# Nanobody substitutions against a rhodanese domain-containing protein

Target, a rhodanese domain-containing protein from Alphaproteobacteria: MDCVWLNSNLHNANVRIFDCSTFLNYTDDHPTKPYDVVSGFSEYKKAHIPNSAFLDLQNSFSKKGSAYSFTLPELTELAVAFQHEGVGNNCHVILYSRNGIQWATRFWWMLYVVGYKKVSILNGGFQEWLNLGLQQRLK

Starting binder, a 117-residue nanobody (VHH): EVQLVESGGGLVQPGGSLRLSCAASGGTISNSFMGWFRQAPGKEREFVAAIDVELGGTAYADSVKGRFTISADNSKNTAYLQMNSLKPEDTAVYYCAKAKWYGGLDWGQGTLVTVSS

Here is the predicted structure of the unmutated complex.
């Protein structure tokens, strides 16, 4: 989905927009790369696409107690988590990220797994939105 | 744009094991999500397993947890599904999938797994 299209649809009640960003802070220079997972929520609060909400991958959409970061929760729990964020029947979900497409792609994948297929990823993400000078919400 | 070729399917007895491979060409699996889905006759395609190739995180459907293991080898541009303790209900065509940059999946052609006496 292109940024120009989304800009024309910011107020479409059938479109739901989500910032999917997560950051990895690497903790040393070793070839193995231990890292801290940092929520993208603070960056979302500074600026985001108008009418977008935030999806918190590690804190709300990952299995707790797993030995691996970002492990998928039980499918029923995952579906409930999406419903809680307002993903519902007939809306077209648009996903974007700030720091790499993999964060938006992961949410696309999770939605596909629970059977929600009316989903698109924003081409070029938040960086392309900014490069085109499109409106952003500050706060 | 990425081509995926599955192999390793076949006929196996209950309790047996198979290892499926999904070789990718025309693009890298690095920084990708790879997965396995399956479709039994008369049923919809269902999720089996997924891996974040860069970070190593995995996910499994409840019906295969503890029996199936997904892995990936970046140097061979290939994803794998190790299937142990196979049951007749595991009989399906197994499809490899790779997440695309813009959303959607690249799909393989599928490999048939039959679990029968």
């Amino acid at each position: 989905m292109d940024c120009v299209w989304l800009n024309s649809n910011l107020h479409n009640a059938n479109v739901r927009i989500f910032d999917c960003s997560t950051f990895l802070n690497y903790t040393d220079d070793h070839p193995t790369k231990p890292y801290d997972v940092v929520s993208g929520f603070s960056e979302y609060k500074k600026a985001h696409i108008p009418n977008s909400a935030f999806l918190d991958l590690q804190n709300s959409f990952s299995k707790k107690g797993s030995a691996y970061s970002f492990t998928l929760p039980e499918l029923t729990e995952l579906a409930v988590a999406f419903q809680h964020e307002g993903v519902g029947n007939n809306c077209h979900v648009i996903l974007y990220s700030r720091n790499g497409i993999q964060w938006a792609t992961r949410f696309w994948w999770m939605l596909y797994v629970v059977g929600y297929k009316k989903v698109s990823i924003l081409n070029g993400g938040f960086q392309e939105w900014l490069n085109l000078g499109l409106q952003q919400r500050l706060k | 744009e990425v081509q995926l070729v599955e192999s390793g399917g076949g006929l196996v007895q209950p309790g047996g094991s198979l290892r499926l491979s999904c070789a990718a060409s025309g693009g890298t699996i690095s920084n990708s999500f790879m997965g396995w889905f399956r479709q039994a006759p008369g049923k919809e395609r269902e999720f089996v397993a997924a891996i974040d190739v860069e970070l190593g995180g995995t996910a499994y459907a409840d019906s295969v947890k503890g029996r199936f293991t997904i892995s990936a080898d970046n140097s061979k541009n290939t994803a794998y599904l190790q299937m142990n303790s196979l049951k007749p209900e595991d009989t399906a065509v197994y499809y490899c999938a790779k997440a695309k940059w813009y959303g959607g999946l690249d799909w393989g052609q599928g490999t048939l797994v039959t679990v029968s006496s």

The site centers on a helical stretch of the target that presents Ile101, Gln102, Thr105, Arg106, Trp108, Trp109, Tyr112 and Val113. Beside it lie target Phe70 and Leu72 in a loop, and Leu24 and Tyr35 in strands. The nanobody meets this largely hydrophobic surface with all three CDRs and part of its framework.

All structures and binding effects here are computed, not measured. Numbering is sequential along each chain and follows no antibody scheme. Every substitution is in the binder, and each variant is compared with the parent sequence, the best design up to that point.

## L55I

Predicted binding after L55I is weaker. In CDR2, Leu55 rests against target Leu24 and Phe70, whereas the variant cannot be placed reliably. Isoleucine branches closer to the backbone and may fit this patch less well.

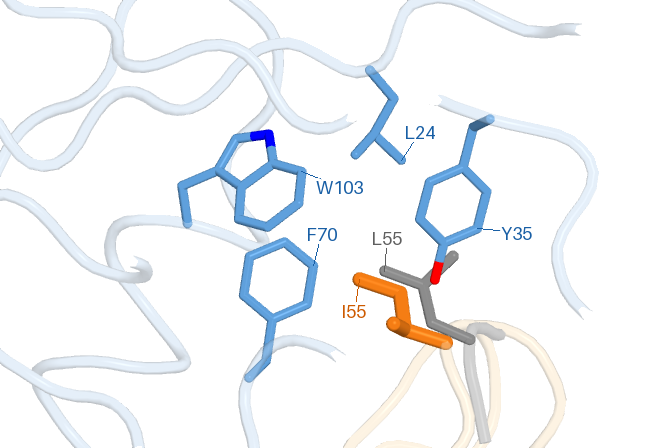
L55I beside target Leu24, Tyr35, Phe70 and Trp103, with the old side chain gray, the new one orange and target residues blue. Only one of the repeated predictions is pictured each time, with dashes for its possible hydrogen bonds; the text goes by what most predictions agree on, which may be fewer bonds.

## L105F

The L105F variant's predicted affinity decreases. Leu105 in CDR3 sits among target Trp108, Trp109 and Tyr112, and the substitution leaves the binding mode uncertain. A rigid phenyl ring may be too bulky for the space between these aromatics.

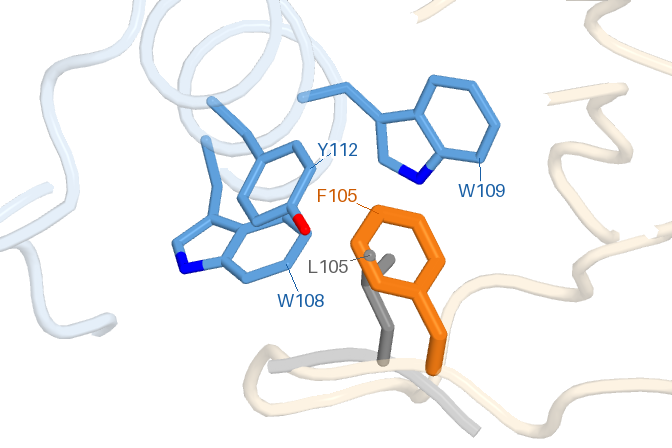
L105F with target Trp108, Trp109 and Tyr112.

## G35P+Y102L+G104K

The computed effect of G35P+Y102L+G104K is negative. In the parent sequence, CDR1 Gly35 grazes target Trp109, while CDR3 Tyr102 contacts target Asn123 and Gly104 skims target Trp108. The variant has no dependable pose. Replacing either glycine could restrict the backbone, but the three effects cannot be separated.

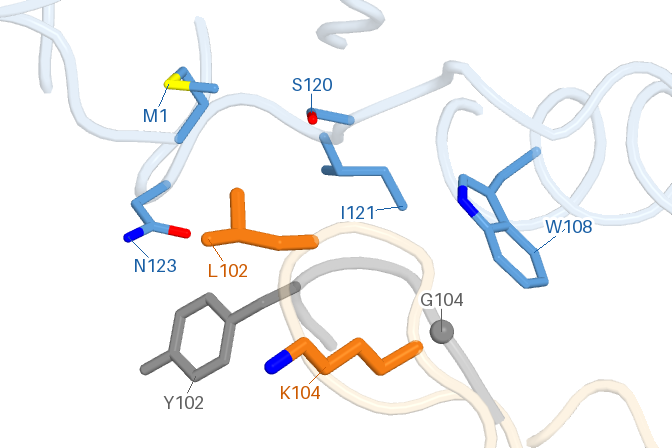
Y102L and G104K overlaid on the parent's pose, near target Trp108, Ser120, Ile121 and Asn123.

## M34T+G35D+L55Y

Modelled binding after M34T+G35D+L55Y is weaker. CDR1 Met34 and Gly35 originally lie at the edge of target Trp109, and binder Leu55 meets target Leu24 and Phe70. No trustworthy arrangement emerges for the variant. Burying an aspartate could be costly, though no single substitution can be blamed.

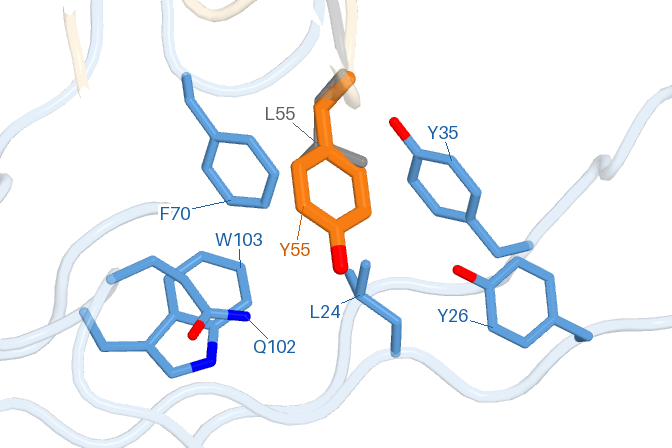
L55Y overlaid on the parent's pose, near target Leu24, Tyr35, Phe70 and Trp103.

## G103H

Expected affinity falls with G103H. Gly103 in CDR3 only brushes target Trp108 and Ile121, and the histidine variant's placement is unresolved. The loop may need glycine's small size or backbone freedom here.

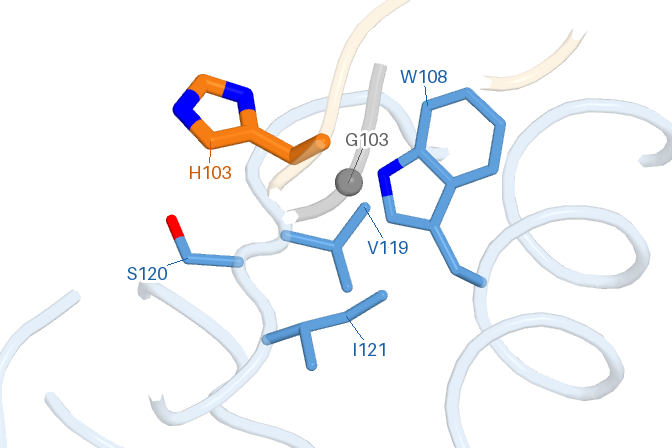
G103H with target Trp108, Val119, Ser120 and Ile121.

## G57N

G57N has a negative effect on predicted binding. CDR2 Gly57 makes marginal contact with target Tyr68 and Ser69. Asparagine might disturb the shape of CDR2, but without a reliable pose the cause stays open.

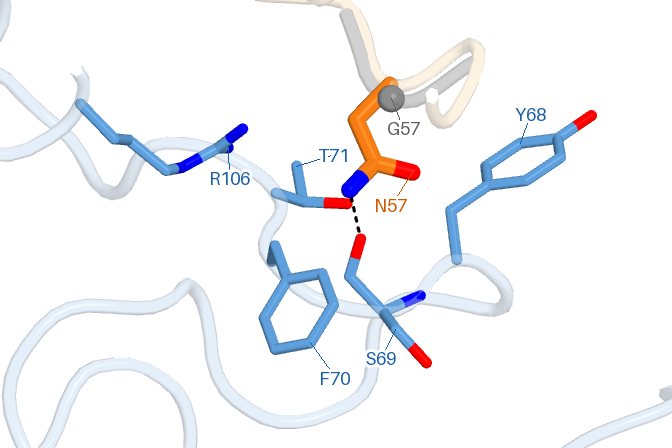
G57N with target Tyr68, Ser69, Phe70, Thr71 and Arg106.

## L105T

Binding after L105T is predicted to be weaker. Binder Leu105 offers a nonpolar surface to target Trp108, Trp109 and Tyr112, and threonine's hydroxyl plausibly suits those rings poorly. The modelled complex is too uncertain to show new contacts. The starting design remains the parent sequence.

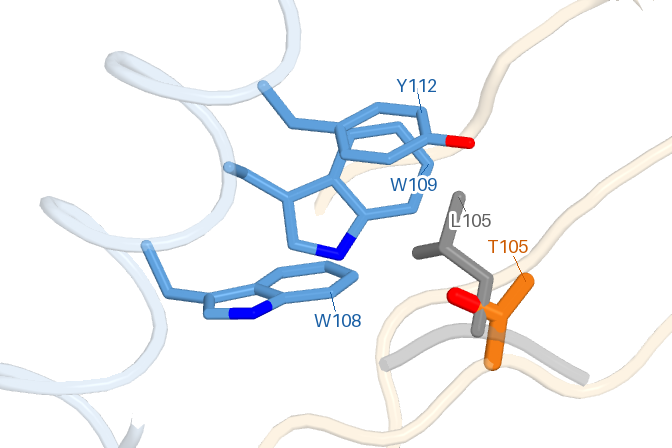
L105T with target Trp108, Trp109 and Tyr112.

## A59G

The A59G variant's computed affinity increases. CDR2 Ala59 leans on target Leu72, which glycine scarcely reaches, and binder Phe37 loses its contact with target Trp109. These losses do not explain the gain, although removing the methyl group might let the backbone settle more comfortably. A59G is carried forward.

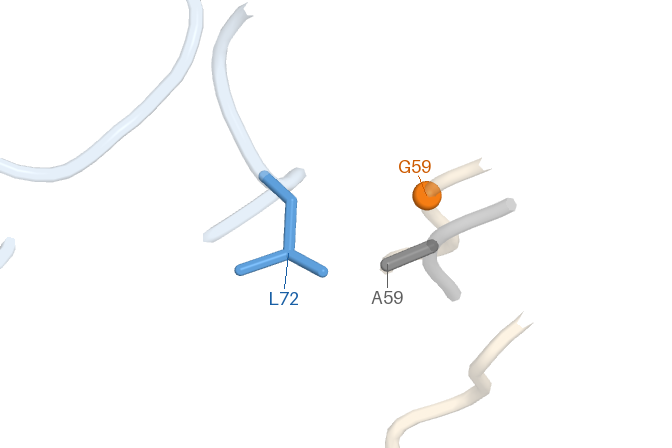
A59G beside target Leu72.

## L55F

The predicted effect of L55F is strongly positive. In this parent sequence, Leu55 engages only target Phe70, while phenylalanine spans target Leu24, Tyr35 and Phe70. The broader ring probably fills this hydrophobic, aromatic patch better.

Elsewhere, binder Phe37 regains target Trp109 and binder Trp101 picks up target Thr105, while a backbone hydrogen bond between binder Thr58 and target Leu72 disappears. L55F joins A59G in the parent sequence.

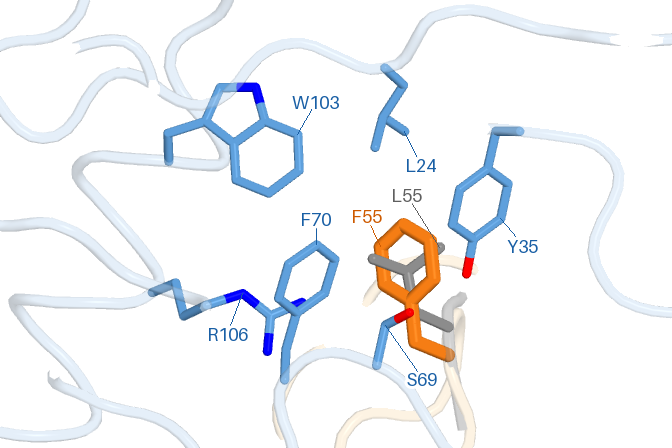
L55F with target Leu24, Tyr35, Phe70, Trp103 and Arg106.

## F33L+W101L+Y102A

Modelled binding after F33L+W101L+Y102A is much stronger. In CDR1, Leu33 keeps phenylalanine's contacts with target Arg106 and Trp109 but gives up target Thr105. In CDR3, Leu101 still meets target Ile101 and Gln102 and retains the backbone hydrogen bond to target Thr105, though it no longer packs against that residue. Binder Tyr102 lies against target Ile101, whereas its replacement, alanine, only grazes target Ile101 and Ile121.

Trimming bulky aromatics may let the loops seat with less strain, but no one substitution can take the credit. All three are carried forward.

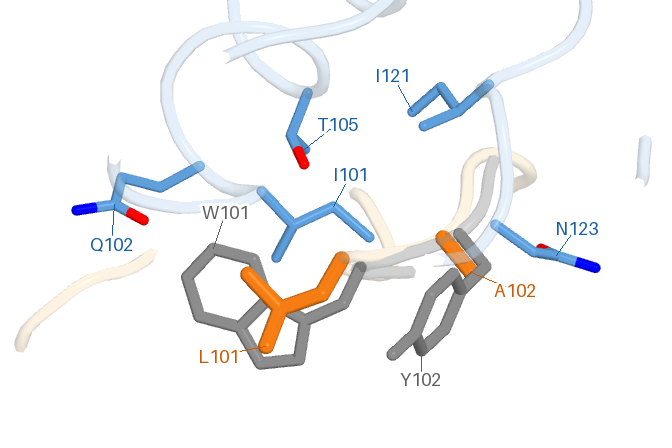
W101L and Y102A with target Ile101, Gln102, Thr105, Ile121 and Asn123.

## T58I

The T58I variant's predicted affinity is roughly maintained. CDR2 Thr58 lightly touches target Thr71 and Leu72, and isoleucine skims only Thr71. The side chain appears to contribute little, and the parent sequence keeps threonine.

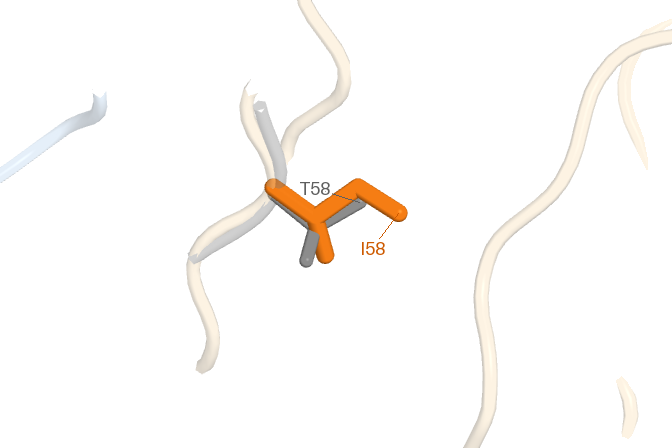
T58I, with no target residue close enough to be drawn.

## A50M+G56M+G59D

The computed effect of A50M+G56M+G59D, all in CDR2, is strongly negative. Met50 adds target Leu72 to alanine's contact with target Trp109. Binder Met56 loses glycine's faint contact with target Tyr68. Binder Asp59, unlike glycine, presses against target Thr71 and Leu72 and hydrogen bonds to the latter's backbone. Binder Ala99 also gains target Trp109, while binder Leu101 loses target Gln102.

Crowding, or a charge beside nonpolar target Leu72, may outweigh the added contacts, but the individual effects are unknown. None is kept.

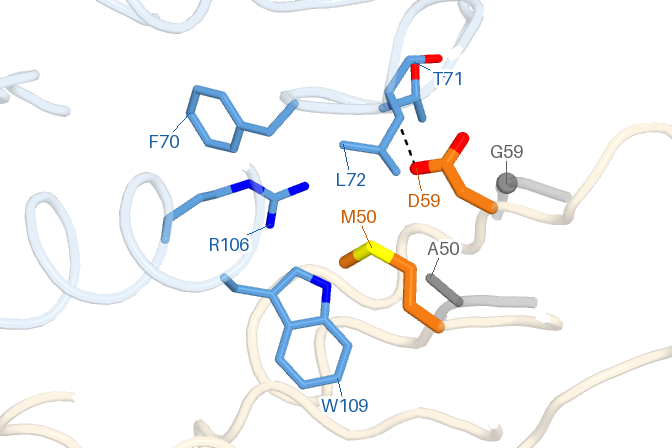
A50M and G59D with target Phe70, Thr71, Leu72, Arg106 and Trp109.

## G103T

Expected binding after G103T is much weaker. Threonine packs against target Trp108 and Ile121, which glycine hardly touches. Binder Phe47 gains target Leu72, and binder Ala102 forms a backbone hydrogen bond to target Thr105. However, binder Phe37 and Leu101 lose target Trp109 and Gln102, respectively. As with histidine, a side chain here may push CDR3 out of its preferred shape.

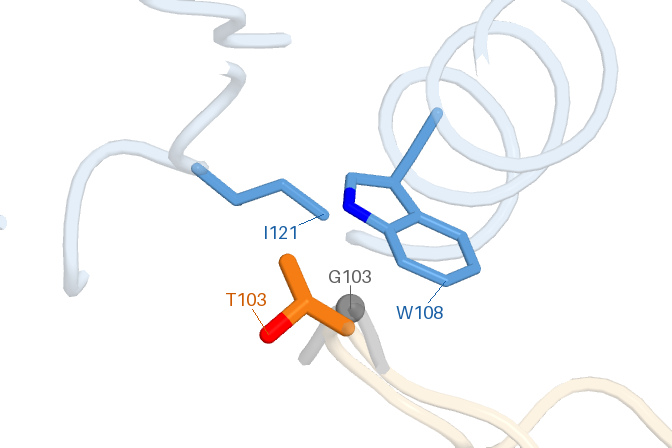
G103T with target Trp108 and Ile121.

## F55L

Predicted affinity drops sharply with F55L. Leucine holds target Tyr35 and Phe70 but lacks the ring's contact with target Arg106. Binder Leu101 loses target Gln102, and binder Trp107 loses target Tyr112. The backbone hydrogen bond from binder Thr58 to target Leu72 returns and binder Ala99 meets target Trp109, apparently without compensating. This reversal supports the value of Phe55 in a second background, and it stays.

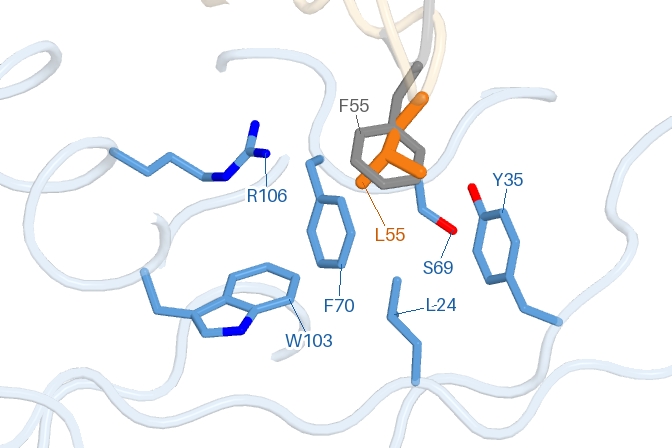
F55L with target Leu24, Tyr35, Phe70, Trp103 and Arg106.

## L105V

L105V has a positive effect on modelled binding. Valine keeps target Trp108 and Tyr112 but releases target Trp109, as does binder Phe37. Meanwhile, binder Leu33, Phe47 and Ala99 gain target Thr105, Leu72 and Trp109, respectively.

A compact nonpolar residue may let the surrounding interface close in. That fits the results for larger phenylalanine and for threonine, which is similar in shape but polar, although both come from the starting background. L105V is carried forward.

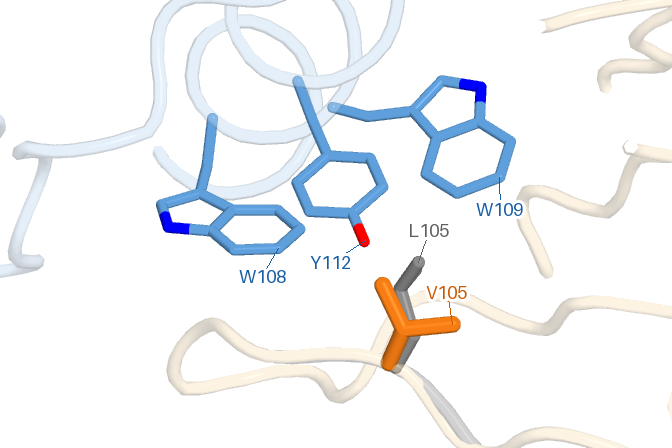
L105V with target Trp108, Trp109 and Tyr112.

## G103V

Computed binding after G103V is much weaker. Binder Gly103 sits just within reach of target Trp108 and Ile121, while the valine variant finds no convincing pose. With histidine, threonine and valine all unfavorable, size or backbone geometry is a likelier cause than polarity.

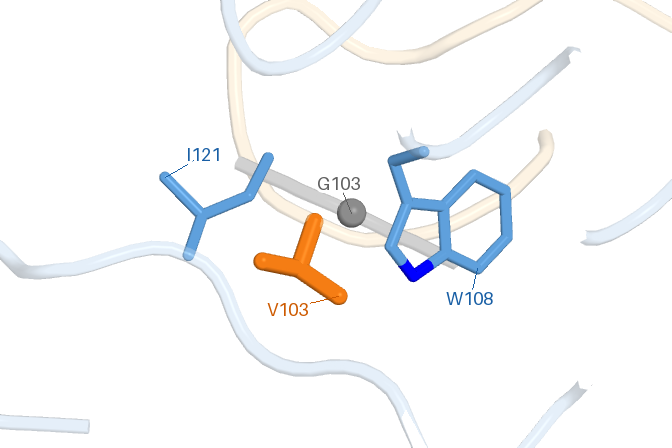
G103V with target Trp108 and Ile121.

## F33L+L55F+A59G+W101L+Y102A+L105V

The best design overall combines these six substitutions and is predicted to bind far better than the start: EVQLVESGGGLVQPGGSLRLSCAASGGTISNSLMGWFRQAPGKEREFVAAIDVEFGGTGYADSVKGRFTISADNSKNTAYLQMNSLKPEDTAVYYCAKAKLAGGVDWGQGTLVTVSS

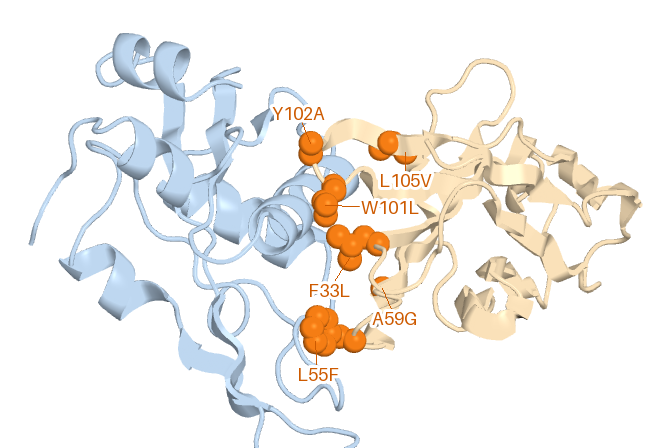
The final complex, with the target pale blue, the binder pale orange and side chains that differ from the start as orange spheres.

## What the predictions favor for this target

The final interface is modelled with confidence and is mostly nonpolar. Binder Leu33, Ala50, Ala97 and Ala99 surround target Trp109. Framework Phe37 and Trp107 cover target Tyr112, and framework Phe47 meets target Leu72, Leu75 and Val113. Binder Asp52 and Glu54 add salt bridges to target Arg106. None of these positions is tested alone.

The clearest predicted preference is for phenylalanine at binder position 55, where it reaches target Leu24, Tyr35, Phe70, Trp103 and Arg106. Elsewhere the predictions favor smaller side chains on the binder: valine at 105 against target Trp108 and Tyr112, glycine at 59 and 103, and, as a group, leucines at 33 and 101 with alanine at 102.

They argue against leucine or isoleucine at binder position 55, a bulky or polar residue at 105, a side chain at 103, asparagine at 57, and combined bulk and charge in CDR2 near target Leu72. Extra contacts alone are a poor guide to predicted affinity: this target appears to reward filling the patch around its Phe70 while leaving room along its helix.